Side chains at the interface of a minibinder and an ANTAR domain-containing protein

The target is an ANTAR domain-containing protein, possibly a single domain of it. The site is mostly helical, with a methionine-rich hydrophobic patch bordered by charged and polar residues. The binder is an 88-residue minibinder. All structures and binding changes here are computed predictions, and none has been checked by experiment.

Target sequence: MELDQSGAAGAEVSVEERAEEQKLIRRLQLMMNMVMQVIAQDASLTVDDASQMIADSRKAALAMFPGKELAYDLIWKPRFQRLMRERFRIM

Starting binder: LEGDKAFLIAAIADPNLTLQMVRKLLRKMLKLANNAVDELKEGGVSEERKKELRDFMDFLMEQFMKLAPRMKEAQKKEALEEATGVPN

Predicted structure:
């Protein structure tokens, strides 16, 4: 059940904390999307360069969301793995 | 840290920012974030230095937010140039 009212109701205890969390999540999404676009589009990027960008972006993301390693790996790791396969014909 | 801030502010504000420049900036910003995180995790780091590093991470997040629309602008310009065959 993914209603916007459900999200708002889930944040009723601290609207300000929920709003701040949503802002951080949006910032993470923008950063990850930019990294993915570079890996998909930059012809000069080697496999090693791309792997390093992914590793650096994961470290930065987890600094913003301490303790969320599993959630990050469930959401973003498969997307990066698929992107690397498509871009570099790996796997 | 202060030199990196000044460079990023000027670079991201450049009205002639190209897609290649955006990509280089993104890679640099990721490396800077990685280095700051590594230093924050080191033992013996003073509380003053920790504050500087956390403030720098906040600054980097602001620059990522500013870079995103610049990347879209640069992508749009390159797509138009490819469609028309007119180099910049």
């Amino acid at each position: 059940m993914e209603l916007d009212q459900s999200g708002a109701a889930g944040a009723e205890v601290s609207v300000e904390e929920r709003a701040e969390e949503q802002k951080l999540i949006r910032r993470l999404q923008l950063m990850m999307n930019m990294v993915m676009q570079v890996i998909a589009q930059d012809a000069s990027l080697t496999v090693d360069d791309a792997s390093q960008m992914i590793a650096d972006s994961r470290k930065a993301a987890l600094a913003m969301f301490p303790g969320k390693e599993l959630a990050y790996d469930l959401i973003w790791k498969p997307r990066f793995q698929r992107l690397m396969r498509e871009r570099f014909r790996i796997m | 840290l202060e030199g990196d801030k000044a460079f990023l502010i000027a670079a991201i504000a450049d009205p002639n920012l190209t897609l290649q420049m955006v990509r280089k900036l993104l890679r640099k910003m990721l490396k800077l974030a990685n280095n700051a995180v590594d230093e924050l995790k080191e033992g013996g780091v003073s509380e003053e230095r920790k504050k500087e590093l956390r403030d720098f991470m906040d600054f980097l997040m602001e620059q990522f937010m500013k870079l995103a629309p610049r990347m879209k602008e640069a992508q749009k310009k390159e797509a138009l140039e490819e469609a028309t065959g007119v180099p910049n």

The target's patch includes Leu30, Met31, Met34, Val35, Val38 and Met53. Around it lie the basic Lys23, Arg26, Arg27 and Lys59, the acidic Asp42, Asp49 and Asp56, and the polar Gln37 and Gln41. The binder meets this surface with helices 2 and 3. Each mutant is compared with the parent, the best design up to that point.

Following Phe64Ala, the binder is predicted to bind the target far less tightly. Phe64, on helix 3, rests against target Met31 and Met34, which alanine hardly reaches. Flexible methionines fit well around an aromatic ring, and losing that packing probably explains the result. The starting design remains the parent.

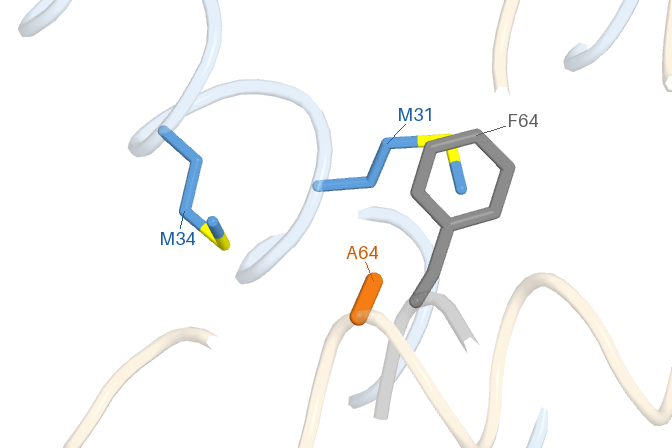
Phe64Ala beside target Met31 and Met34, with the old side chain gray, the new one orange and target residues blue. Dashes in these pictures mark polar contacts in a single prediction; the text counts only contacts that most of the models share.

The Met61Gly mutant shows better predicted binding and becomes the parent. Met61, on helix 3, lies against target Arg27 and Met64, whereas glycine makes a backbone hydrogen bond to that arginine. Elsewhere, binder Asp58 gains a salt bridge to the same arginine, and binder Leu26 and Ala68 pick up target Met53 and Leu30, respectively. Glycine usually costs helix stability, but removing the side chain may let the proteins settle closer.

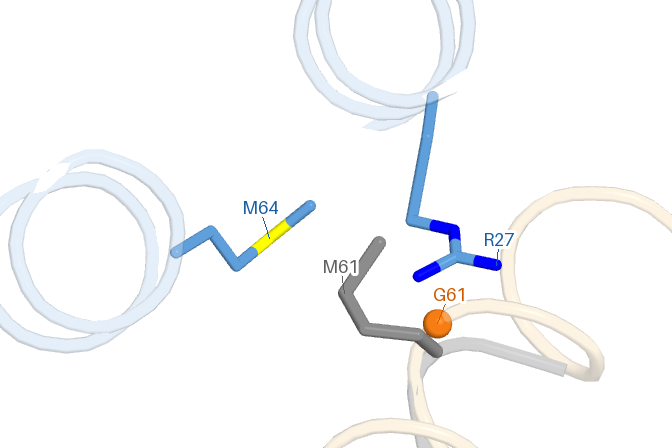
Met61Gly with target Arg27 and Met64.

The Leu26Ser mutant is one to drop, as it is expected to bind far worse. Leu26, on helix 2, nestles among target Met34, Val35 and Met53. The serine mutant cannot be placed reliably on the target, so its contacts are unknown. A small hydroxyl side chain presumably leaves this greasy hollow unfilled.

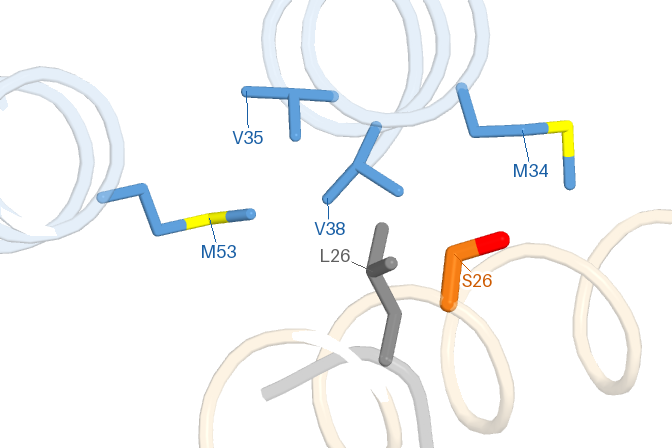
Leu26Ser with target Met34, Val35, Val38 and Met53.

Applied to the parent, Leu19Tyr strongly disfavors predicted binding and is set aside. Leu19, on helix 2, only grazes target Gln41, while tyrosine forms a hydrogen bond to it. These contacts do not explain the loss, a reminder that an added hydrogen bond need not improve a design.

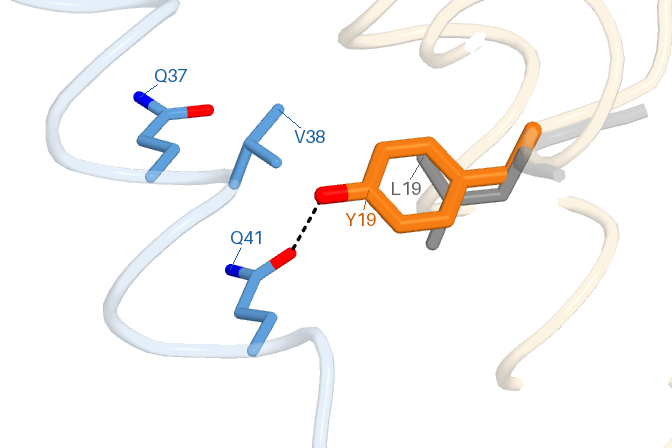
Leu19Tyr with target Gln37, Val38 and Gln41.

The verdict on Met71Leu is reduced predicted binding, so methionine stays. Both side chains reach from helix 3 to target Met34 and Gln37, but in the mutant, binder Leu30 loses touch with target Met53. The shorter, branched leucine may fit less readily and shift how the binder sits.

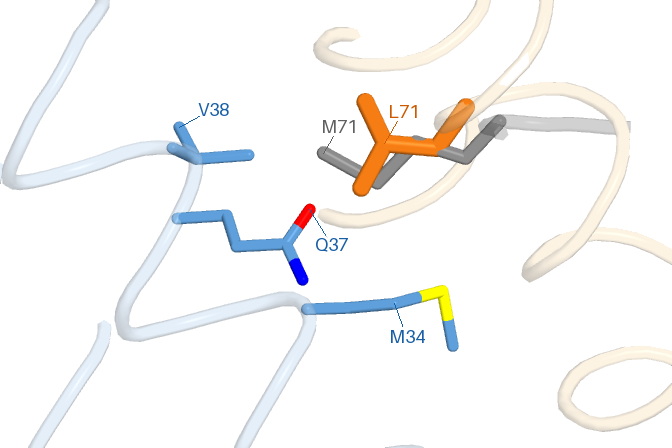
Met71Leu with target Met34, Gln37 and Val38.

Following Gln75Tyr, the binder is expected to hold the target less tightly, and the parent stands. Gln75, on helix 3, hydrogen-bonds to target Gln37 and Gln41, whereas tyrosine simply leans against them. A bulky ring may be a poor match for this polar edge.

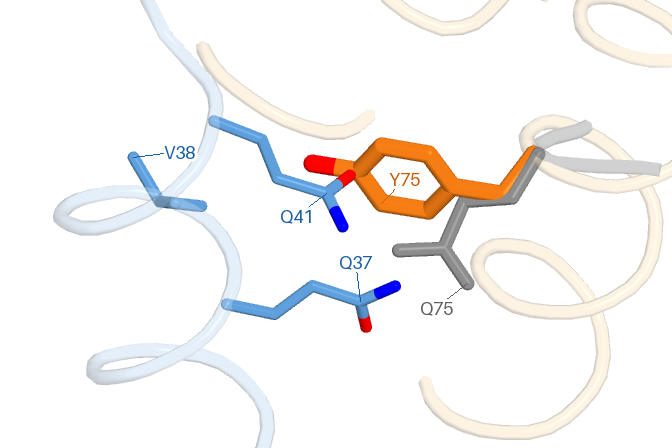
Gln75Tyr with target Gln37, Val38 and Gln41.

The Met71Ile mutant shows much poorer computed binding and is discarded. Where methionine packs against target Met34 and Gln37, isoleucine yields no trustworthy model of the complex. Together with the leucine result, this suggests that the position needs a long, flexible chain, and that branching next to the backbone is especially awkward.

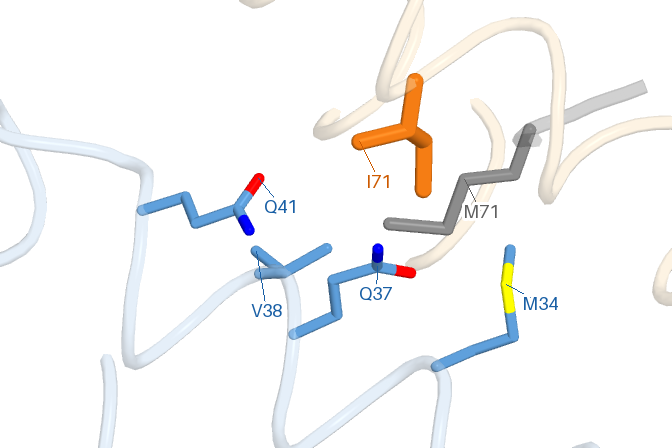
Met71Ile with target Met34, Gln37, Val38 and Gln41.

The Phe64Gly mutant is dropped, with far worse predicted binding. The ring's packing against target Met31 and Met34 shrinks to a glancing contact with Met34. Helix 2 is affected too: binder Leu30 loses target Met53 and Ser57, and binder Val37 loses target Lys59, although binder Arg27 gains packing and a salt bridge with target Asp49. As with alanine, the missing ring is the likely cause.

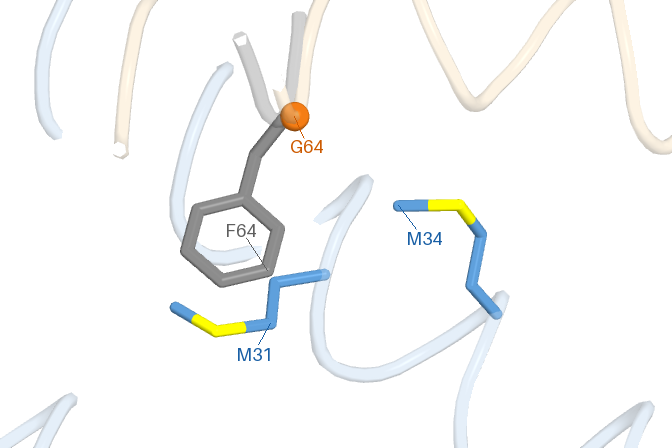
Phe64Gly with target Met31 and Met34.

Applied to the parent, Asn34Ala favors predicted binding and is carried forward with Met61Gly. Asn34, on helix 2, hydrogen-bonds to target Asp56, including its backbone, and touches target Lys59. Alanine gives up those bonds but still sits against Asp56. Meanwhile, binder Arg27 gains packing and a salt bridge with target Asp49, and binder Leu30 reaches target Met31. A small residue that favors helices may seat the whole helix better.

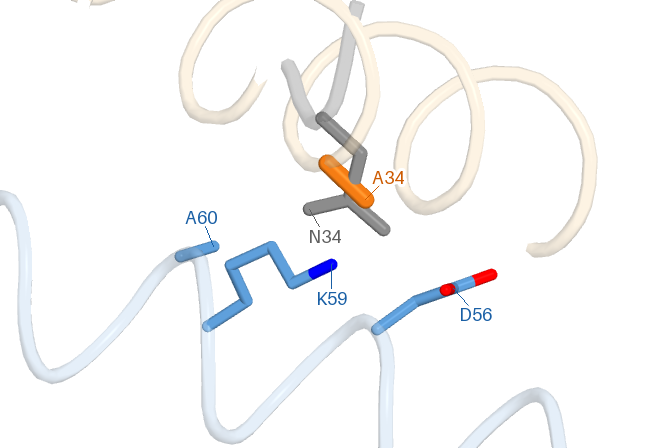
Asn34Ala with target Asp56, Lys59 and Ala60.

The verdict on Met65Glu is improved predicted binding, and it joins Met61Gly/Asn34Ala in the parent. Met65, on helix 3, lies against target Arg26, Arg27 and Leu30. Glutamate keeps the packing with the latter two and forms salt bridges to both arginines. Its charge suits this basic patch, though the gain could also come from replacing a poorly fitting methionine.

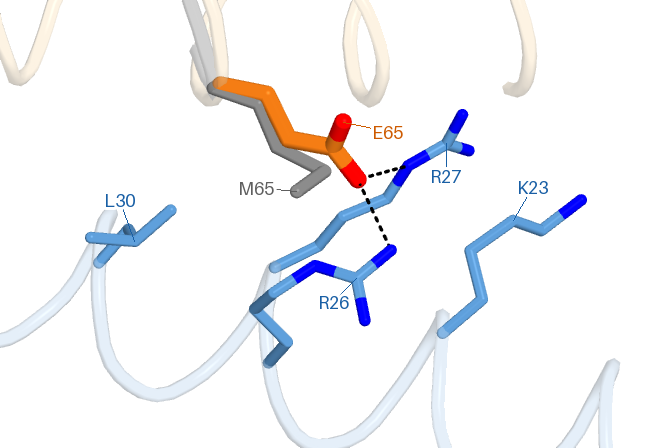
Met65Glu with target Lys23, Arg26, Arg27 and Leu30.

Following Asp38Glu, the binder is predicted to bind about as tightly as the parent, which is retained. Either acid on helix 2 touches target Lys59 and forms a salt bridge with it. The flexible lysine can probably accommodate both lengths.

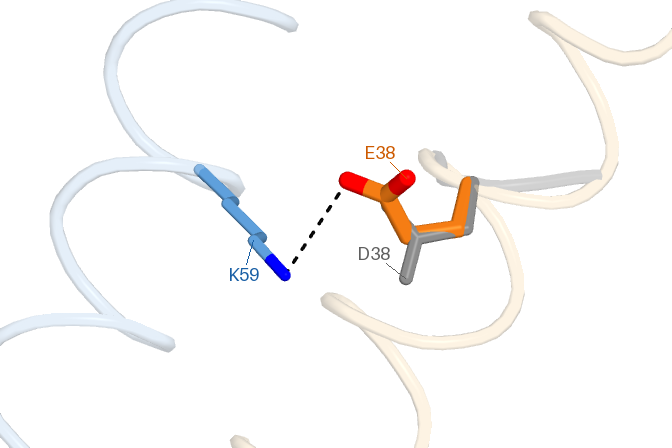
Asp38Glu with target Lys59.

The Leu30Lys mutant shows far poorer modelled binding and is rejected. Binder Leu30, on helix 2, sits among target Met31, Val35, Met53 and Ser57. With lysine, no dependable bound arrangement emerges. Burying a charge in this largely nonpolar pocket is likely to be costly.

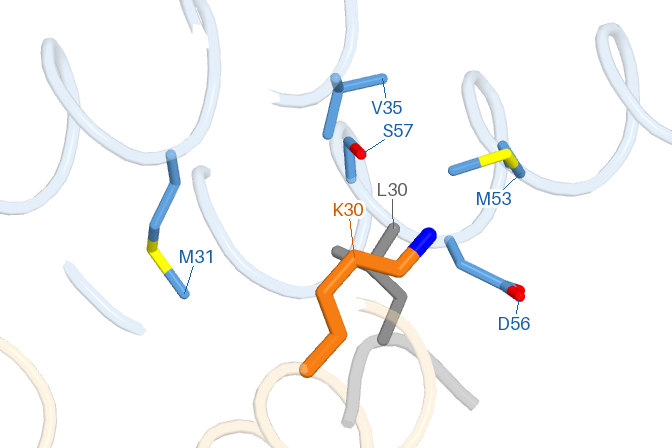
Leu30Lys with target Met31, Val35, Met53, Asp56 and Ser57.

The Glu65Val mutant brings no real gain or loss in predicted binding, so glutamate stays. Valine gives up the salt bridges to target Arg26 and Arg27 while still packing against target Arg27 and Leu30. The bridges therefore seem dispensable, and the advantage over methionine may owe more to fit than to charge.

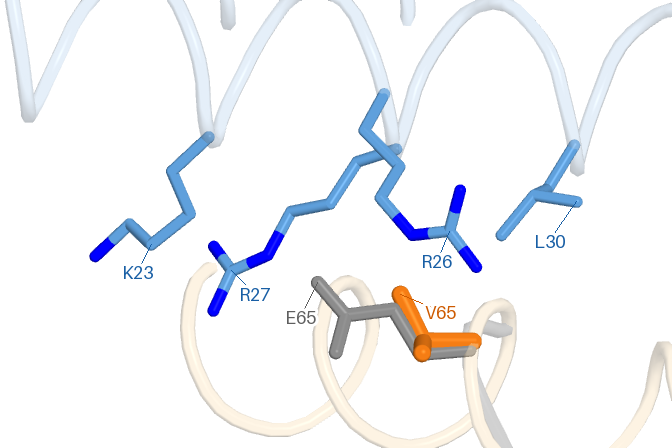
Glu65Val with target Lys23, Arg26, Arg27 and Leu30.

Applied to the parent, Glu62Asp is computed to be roughly binding-neutral and is not adopted. Both acids, on helix 3, merely brush target Arg27, so shortening the side chain changes little at the interface.

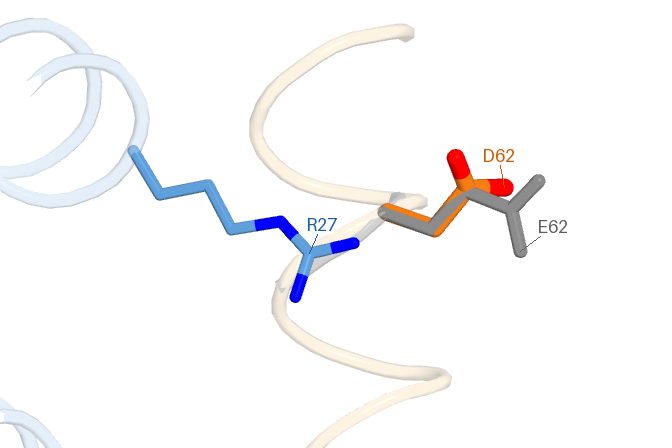
Glu62Asp with target Arg27.

The verdict on Asp58Tyr is essentially unchanged predicted binding, and the parent keeps aspartate. Asp58, on helix 3, forms salt bridges with target Lys23 and Arg27. Tyrosine instead hydrogen-bonds to target Glu20 and Lys23 and lies against Glu20, while binder Ala34 loses a contact that it makes with target Lys59 in this parent. One set of polar contacts appears to substitute for another.

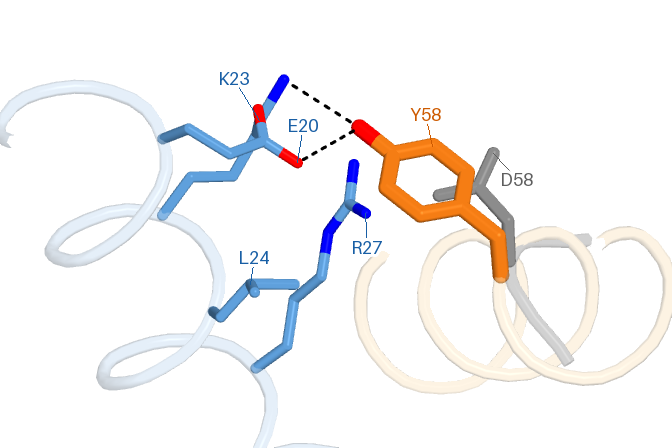
Asp58Tyr with target Glu20, Lys23, Leu24 and Arg27.

Following Gln75Asp, the binder is expected to bind about as tightly as before, and glutamine stays. In the current parent, Gln75 only rests against target Gln37, and aspartate just skims target Gln41. Since so little contact suffices, the earlier tyrosine penalty more plausibly reflects bulk than lost hydrogen bonds, although the parents differ.

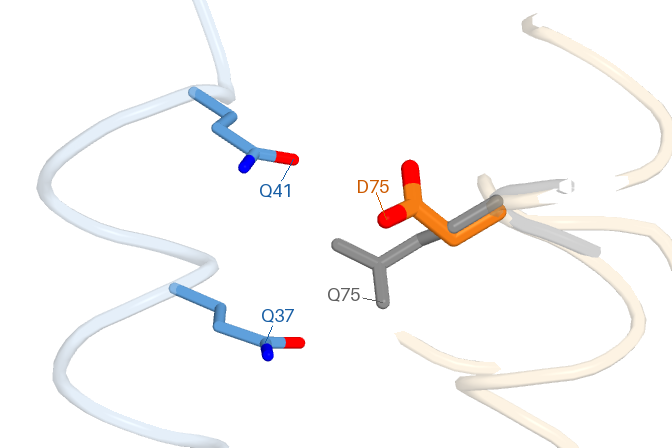
Gln75Asp with target Gln37 and Gln41.

The Arg23Met mutant shows about the same predicted binding and is not carried forward. Arg23, on helix 2, packs against target Val38 and Asp42 and forms a salt bridge with the latter. Methionine keeps the packing without the bridge, and binder Leu26 gains contact with target Val38, which may compensate.

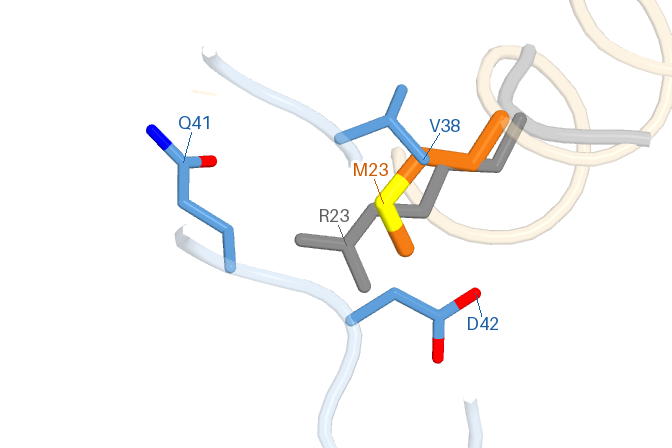
Arg23Met with target Val38, Gln41 and Asp42.

The best design overall is Asn34Ala/Met61Gly/Met65Glu. It is predicted to bind far better than the starting design, and its interface is modelled with confidence.

Final binder: LEGDKAFLIAAIADPNLTLQMVRKLLRKMLKLAANAVDELKEGGVSEERKKELRDFMDFLGEQFEKLAPRMKEAQKKEALEEATGVPN

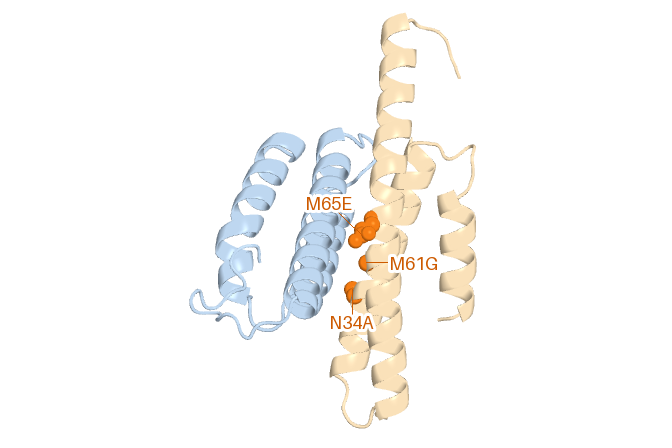
The final complex, with the target pale blue, the binder pale orange and the side chains that differ from the start as orange spheres.

For this target, the predictions favor a hydrophobic center built from binder Leu26, Leu30, Phe64 and Met71, covering target Met31, Met34, Val35 and Met53. Among the residues compared, they prefer leucine at binder positions 26 and 30, a large aromatic at 64 and unbranched methionine at 71. Beside this center they favor small residues, alanine at 34 and glycine at 61, and at 65 either glutamate or valine serves.

The binder's rim is more permissive. Either acid at 38 pairs with target Lys59, as either is tolerated at 62, and the salt bridges from 23, 58 and 65 can each be traded away singly with little predicted effect. The changes to avoid are polarity or charge at 26 and 30, a small residue at 64, branching at 71, and a bulky tyrosine at 19 or 75.